Substitutions in an antibody Fv against a bacterial thioesterase domain

The target is a bacterial thioesterase domain-containing protein.

Target sequence (residues unprefixed): MSIIELLGLKTTLISAEKTIVSVSVSDKLMQPYGIVHGGVNALLAETAASLGAKATLPPEYIPVGVDIQTHHLKAVSAGHLIATAEPINIGHSIQVWSVTIHEQTANIVTSFSTVTIKCQKNNK

Starting Fv (heavy chain H: and light chain L:, each numbered sequentially): VH: QVQLVQSGAEVKKPGASVKVSCKAFGYTFTDYYMHWVRQAPGQGLEWVGWISKDGRFTNYAQKFQGRVTMTRDTSISTAYMELSRLRSDDTAVYYCARDDRYPFTLVIWGQGTMVTVSS VL: DIQMTQSPSSVSASVGDRVTIACRASESVSAGVNWYQQRPGKAPQLLIYAADILASGVPSRFSGSGSGTDFTLTINSLQPEDFATYYCQQQLRFPPTFGGGTKLEIK

Backbone model:
Amino acid sequence: MSIIELLGLKTTLISAEKTIVSVSVSDKLMQPYGIVHGGVNALLAETAASLGAKATLPPEYIPVGVDIQTHHLKAVSAGHLIATAEPINIGHSIQVWSVTIHEQTANIVTSFSTVTIKCQKNNK
Amino acid sequence: QVQLVQSGAEVKKPGASVKVSCKAFGYTFTDYYMHWVRQAPGQGLEWVGWISKDGRFTNYAQKFQGRVTMTRDTSISTAYMELSRLRSDDTAVYYCARDDRYPFTLVIWGQGTMVTVSS
Amino acid sequence: DIQMTQSPSSVSASVGDRVTIACRASESVSAGVNWYQQRPGKAPQLLIYAADILASGVPSRFSGSGSGTDFTLTINSLQPEDFATYYCQQQLRFPPTFGGGTKLEIK
Repeated sequence: MSIIELLGLKTTLISAEKTIVSVSVSDKLMQPYGIVHGGVNALLAETAASLGAKATLPPEYIPVGVDIQTHHLKAVSAGHLIATAEPINIGHSIQVWSVTIHEQTANIVTSFSTVTIKCQKNNK
Repeated sequence: QVQLVQSGAEVKKPGASVKVSCKAFGYTFTDYYMHWVRQAPGQGLEWVGWISKDGRFTNYAQKFQGRVTMTRDTSISTAYMELSRLRSDDTAVYYCARDDRYPFTLVIWGQGTMVTVSS
Repeated sequence: DIQMTQSPSSVSASVGDRVTIACRASESVSAGVNWYQQRPGKAPQLLIYAADILASGVPSRFSGSGSGTDFTLTINSLQPEDFATYYCQQQLRFPPTFGGGTKLEIK
């Protein structure tokens, strides 16, 4: 079972322009203080950016994460987190993506990330 | 209040073109994509295409590729869909629809524009 | 393109009934399925997104479920305003595609 399945991440849009991954807040995502673990923001952002990058690539290429910088802006204890990845720069070998995480019930931005992706040929 | 107001019904002959307008009110036009969906009489919904919020990117369903052009004019908050080389099976109500940005679903719809193609 | 097949194409039911509408994708669409309601002569309205999340203002008698290829919309305790046509739509992959619709009629 992948971490995507284990944590209940849902993919609702994949494209070169916009990719959306969401998760419903549940006990599986919590840290000891009763709020969503900050690492969930990075996981969502990496997942959304990687799917977006894959959508820009020929079938034989895979996206590989190089760097992620995540800002945790608001604590979340309930609702649905929606990560939206959009391209900043799509190079031949290096791509940079922005990912905004929005909590649906409160209608607020709760996290922002930049993700650097290396595009490499999958020989397997 | 947020709304989309479309141009009036059109009757066209086969081979002609039609251009449908969609004027936006009550929101920042350049914050959202615009989508176009059609519905032939008595039939289901069919996605035609979208245009990005700044107009730089368009995506069209394959069956319309080469016949449809989507544009937007931000100075008057208006989107356009032009369909050329019309044929009788293009007879449909054409809707413009705005997404809600997150989760990118179609939540605001225009009233629809009936386009009838007949000889 | 990903084809969305709805069943049944129509259903007759009474106020208070429970109705389930099915939608099958020709290939996996993950959770990228939305449900729309369309009343006669009106534009569609969003009911469900991400397979199972209610849109704002939608009554709790509506629910969605599924992932991958098989999805359902359930309406518990039908009300008079629920008699309409229902469409599933995948948005996971370009182009977004709709099912053929299910017309819900009063018995």

Every structure and binding effect described here is a computational prediction, not a measurement.

1. Q: L:L92 in CDR-L3 lies along target residues T11 to I14 and makes a backbone hydrogen bond with I14. Does L:L92M push predicted affinity up or down?
A: Down, by a lot, so the starting design remains the incumbent. Methionine keeps the same contacts, which leaves the loss unexplained. Perhaps branched leucine fits this strand better than a more flexible chain.

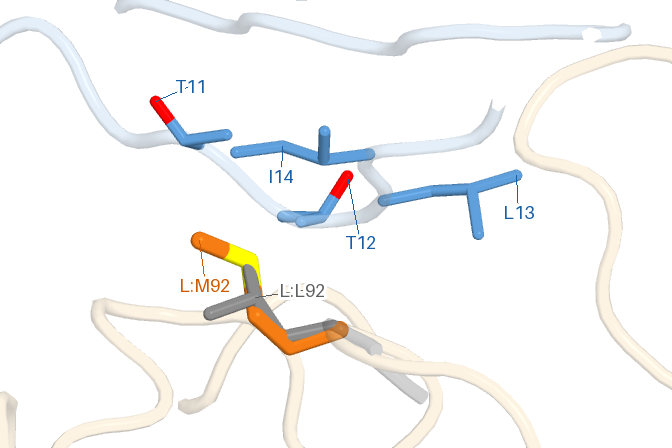
L:L92M beside target T11 to I14, with the old side chain gray, the new one orange and target residues blue. These views use one predicted model apiece and draw its polar contacts as dashes; the text counts only contacts that most of the models share.

2. Q: L:G32 in CDR-L1 pairs its backbone with that of target T11. Should we expect L:G32S to leave binding intact, or change it?
A: Change it, for the worse, in the prediction. Serine touches T12 and bonds to its backbone, but L:S30, L:A31 and position L:32 all lose their hydrogen bonds to T11. Even a small side chain may disturb how this loop meets the strand.

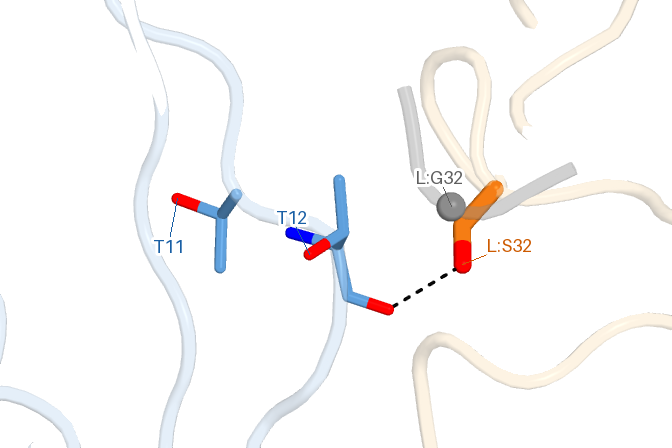
L:G32S with target T11 and T12.

3. Q: H:Y102 in CDR-H3 rests against target T84 and H102. With H:Y102L, is the binder predicted to become less sticky?
A: Yes, much less sticky. The mutant cannot be placed reliably on the target, so there are no new contacts to read. In this design, the aromatic ring may supply support that the rest of the interface cannot replace.

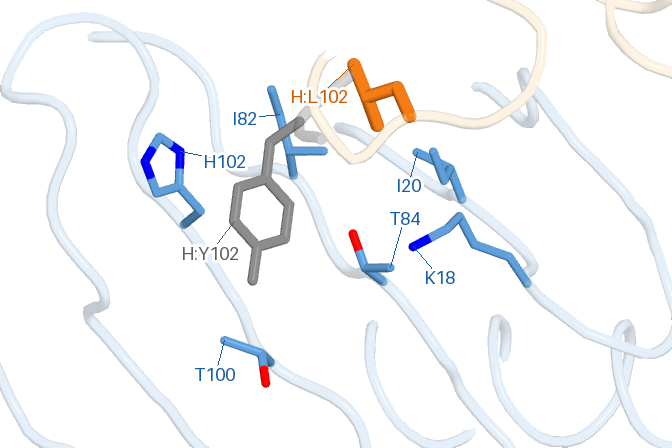
H:Y102L laid onto the earlier pose, with target K18, I20, I82, T84, T100 and H102.

4. Q: L:V29 in CDR-L1 only grazes target T11. What is the call on L:V29N: keep, cut, or indifferent?
A: Cut; predicted binding worsens sharply, and no dependable pose emerges. Valine may brace the loop from within, a job that polar asparagine would do poorly.

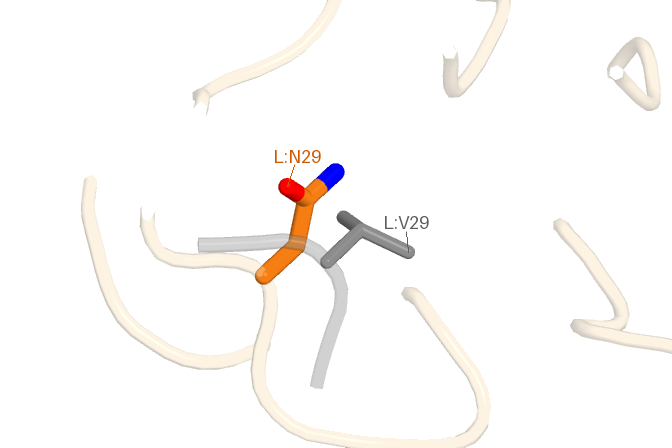
L:V29N laid onto the earlier pose, with no target residue close enough to draw.

5. Q: H:Y33 in CDR-H1 leans on target K18. True or false: H:Y33D changes predicted binding very little.
A: False; it improves greatly, and this mutant becomes the incumbent. Aspartate forms a salt bridge with K18, and a negative charge probably suits that lysine better than a neutral ring does. Nearby, H:W50 now meets E17, H:F57 reaches P87, and H:R56 hydrogen-bonds to the P87 backbone.

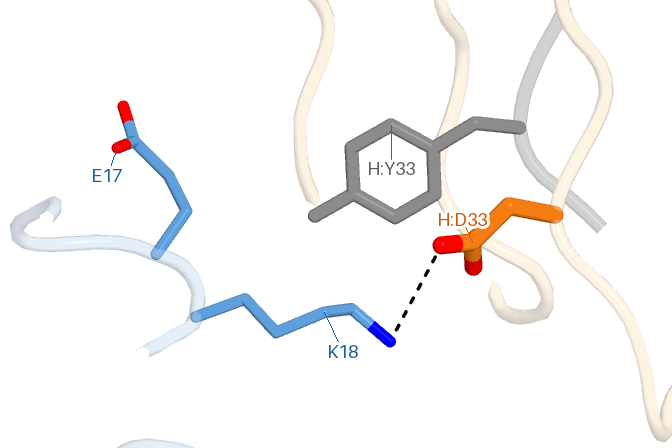
H:Y33D with target E17 and K18.

6. Q: H:F57 in CDR-H2 sits against target E17 and P87. Which way does H:F57H move computed affinity?
A: Down, so phenylalanine stays. Histidine holds on to E17 but loses P87, and the bond from H:R56 to P87 goes too. The larger, less polar ring is likely the better partner for proline.

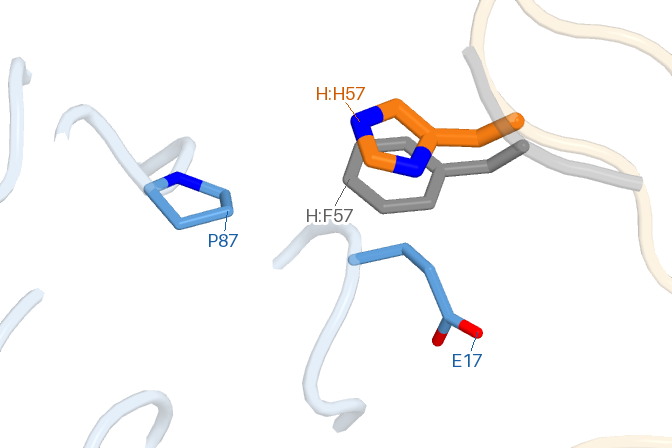
H:F57H with target E17 and P87.

7. Q: L:R93 in CDR-L3 has only a glancing contact with target I14. Does L:R93I leave modelled binding intact, or change it?
A: Change it, much for the worse, leaving the binder's placement uncertain. So faint a contact does not explain the drop. Isoleucine's branching near the backbone might distort the loop that carries L:L92.

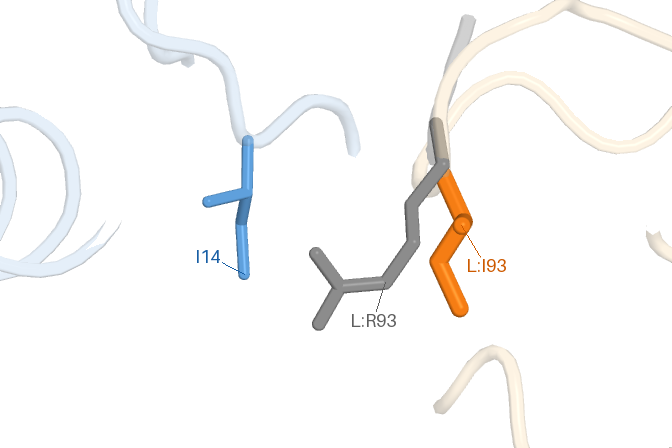
L:R93I laid onto the earlier pose, with target I14.

8. Q: H:R101 in CDR-H3 lies against target Q104 and N107. Is the H:R101N mutant expected to be less sticky?
A: Yes, far less, and no trustworthy bound arrangement is found. Asparagine may be too short to cover the same surface, though the lost charge could also matter.

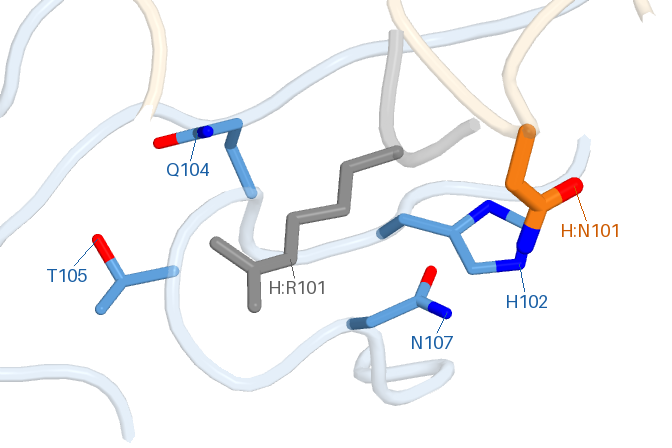
H:R101N laid onto the earlier pose, with target H102, Q104, T105 and N107.

9. Q: H:F104 in CDR-H3 presses on target L13 and K18. Is H:F104I a keep, a cut, or indifferent?
A: Cut; predicted binding falls steeply. Isoleucine touches I20 instead, while H:R56 loses its bond to P87, L:A50 its bond to K10, and H:R101 its contact with N107. Such scattered losses suggest that the ring helps seat the whole Fv.

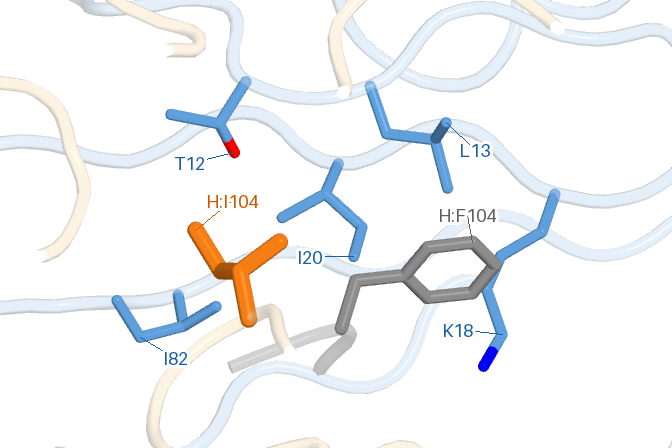
H:F104I with target T12, L13, K18, I20 and I82.

10. Q: H:K53 in CDR-H2 forms a salt bridge with target E86, and L:S30 in CDR-L1 hydrogen-bonds to the T11 backbone. True or false: H:K53R+L:S30N hardly changes computed binding.
A: False; it improves, and both substitutions join the incumbent. Arginine keeps the salt bridge, and asparagine keeps the hydrogen bond while also packing against T11, although H:F104 loses touch with K18. A closer fit at T11 or arginine's broader charged group could be responsible, but neither substitution is tested alone.

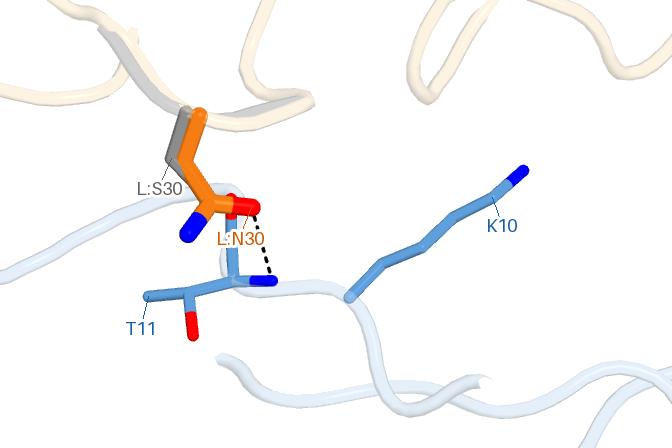
L:S30N with target K10 and T11.

11. Q: H:P103 in CDR-H3 contacts target K18 and I20 in the incumbent. Does H:P103T send predicted affinity up or down?
A: Up, and it is carried forward. Threonine itself merely brushes I20 and I82. Its neighbour H:Y102, however, trades I82 for T100 and H102 and gains a backbone hydrogen bond to T84, while H:R101 lets go of N107. Removing proline's constraint probably lets the loop settle against these strands.

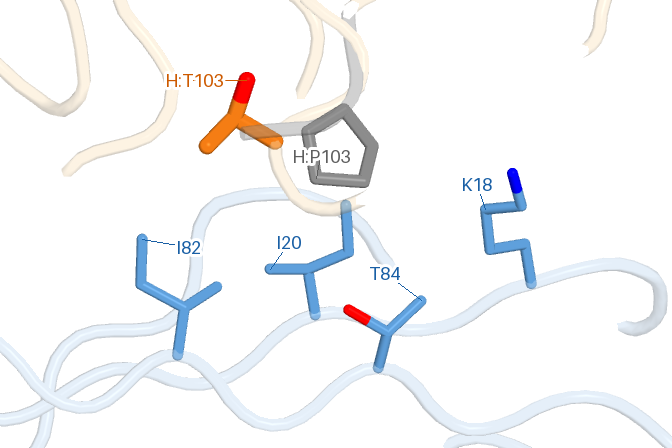
H:P103T with target K18, I20, I82 and T84.

12. Q: H:R56 in CDR-H2 hydrogen-bonds to the backbone of target P87. Should we expect H:R56I to preserve binding, or alter it?
A: Predicted binding is roughly preserved, and the incumbent stays. Isoleucine finds no lasting contact with the target, so that hydrogen bond appears to contribute little.

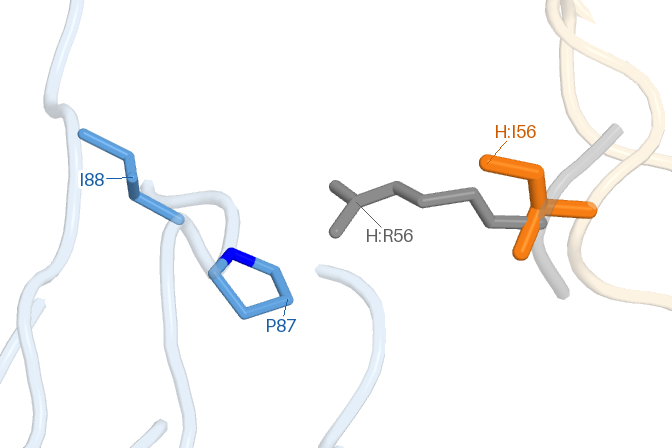
H:R56I with target P87 and I88.

13. Q: H:Y102 now touches target T100 and H102 and has a backbone hydrogen bond to T84. On this incumbent, does H:Y102L make the modelled binder less sticky?
A: No, about equally sticky, and tyrosine is retained. Leucine keeps only the H102 contact, and H:R53 ends up near the like-charged K18. The same substitution is very costly in mutant 3, so the changes adopted since then may make the interface less reliant on this ring.

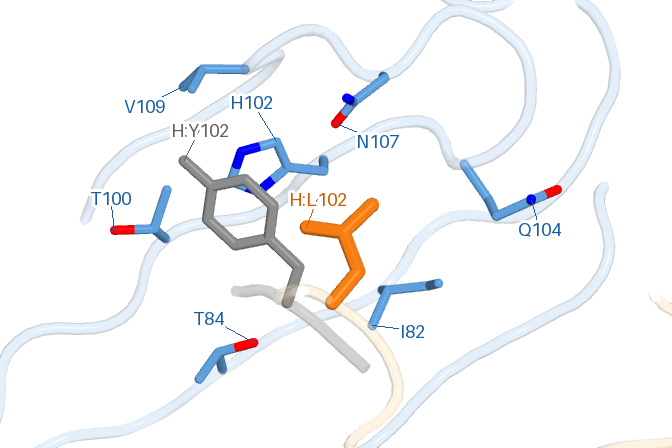
H:Y102L with target residues including I82, T84, T100 and H102.

14. Q: In CDR-L2, L:D52 forms a salt bridge with target K10, and L:I53 rests on H80. Keep, cut, or indifferent for L:D52Y+L:I53E?
A: Indifferent; predicted binding is flat, and neither is adopted. Tyrosine only skims K10 and S24, and L:A50 loses its bond to K10. Glutamate stays against H80 and hydrogen-bonds to it and S24, while H:D100 bonds to Q104 and H:F104 regains K18. The gains and losses may cancel, or may all be small.

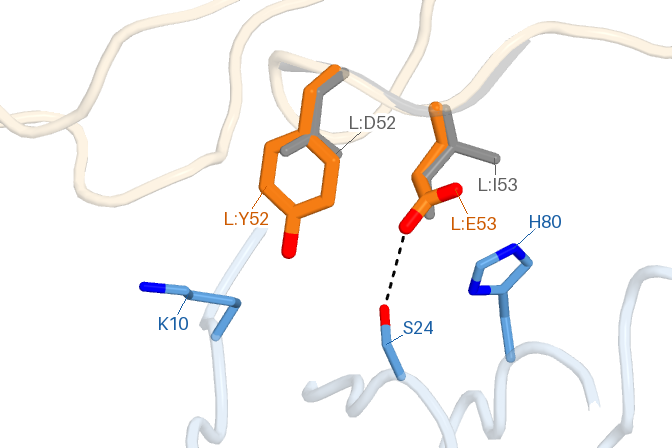
L:D52Y+L:I53E with target K10, S24 and H80.

15. Q: True or false: L:I53E alone, replacing the isoleucine that touches target H80, changes predicted binding very little.
A: True, so the incumbent stands. Glutamate makes the same S24 and H80 contacts plus a salt bridge to K10, and H:D100 again bonds to Q104. These polar interactions may only repay the cost of shedding water. Comparison with mutant 14 suggests that L:D52 also matters little, at least beside this glutamate.

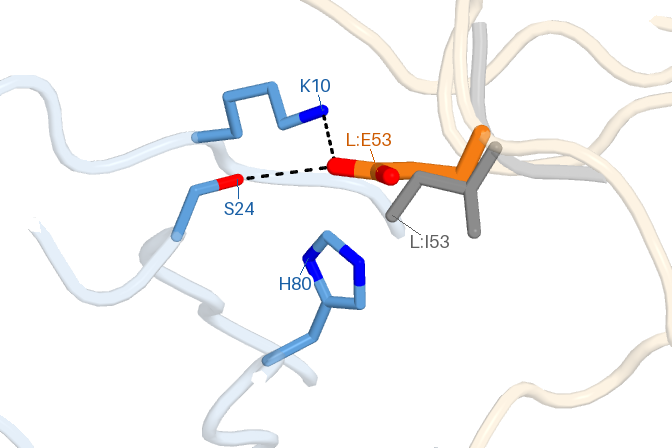
L:I53E with target K10, S24 and H80.

16. Q: L:L54 in CDR-L2 scarcely reaches target Q104. Does L:L54A raise or lower computed affinity?
A: Neither, it seems, and leucine stays. Alanine has the same marginal contact, which fits a position at the fringe of the interface.

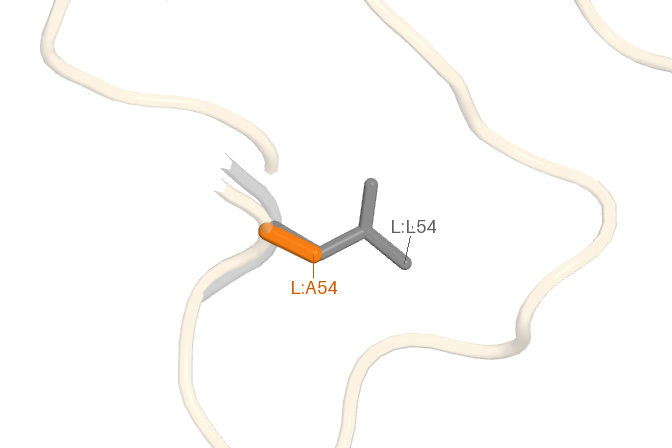
L:L54A, with no target residue close enough to draw.

The best design is mutant 11, which carries H:Y33D+H:K53R+H:P103T+L:S30N. It is predicted to bind far better than the starting Fv, with a confidently modelled interface.

Final sequence: VH: QVQLVQSGAEVKKPGASVKVSCKAFGYTFTDYDMHWVRQAPGQGLEWVGWISRDGRFTNYAQKFQGRVTMTRDTSISTAYMELSRLRSDDTAVYYCARDDRYTFTLVIWGQGTMVTVSS VL: DIQMTQSPSSVSASVGDRVTIACRASESVNAGVNWYQQRPGKAPQLLIYAADILASGVPSRFSGSGSGTDFTLTINSLQPEDFATYYCQQQLRFPPTFGGGTKLEIK

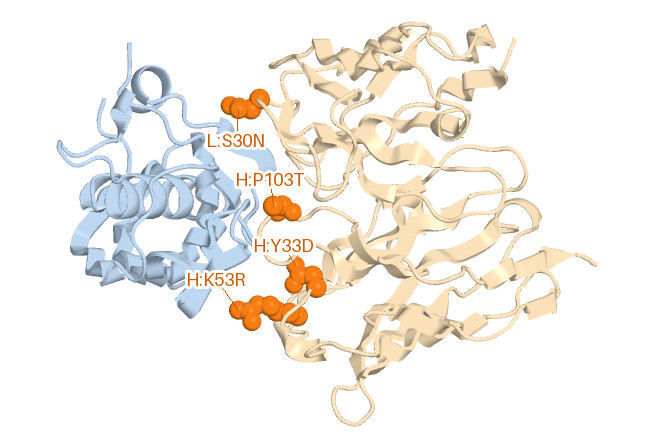
The final complex, with the target pale blue, the binder pale orange and the side chains of H:Y33D+H:K53R+H:P103T+L:S30N as orange spheres.

So what does this target want? Along its K10 to I14 strand, the predictions favor backbone hydrogen bonds from the light chain, with leucine at L:92 and glycine at L:32. From the heavy chain, they favor aspartate at H:33 facing K18, phenylalanine at H:104 against L13, phenylalanine at H:57 across E17 and P87, and threonine over proline at H:103. Arginine at H:53 facing E86 and asparagine at L:30 against T11 are favored as a pair.

The predictions argue against shrinking either phenylalanine, shortening H:R101, or assuming that L:V29 and L:R93 are free to change because they hardly meet the target. H:R56, L:I53 and L:L54 accept the substitutions tried, and extra polar contacts around S24 and H80 bring no computed gain. H:Y102 accepts leucine only in the improved design, so tolerance in one background should not be assumed in another.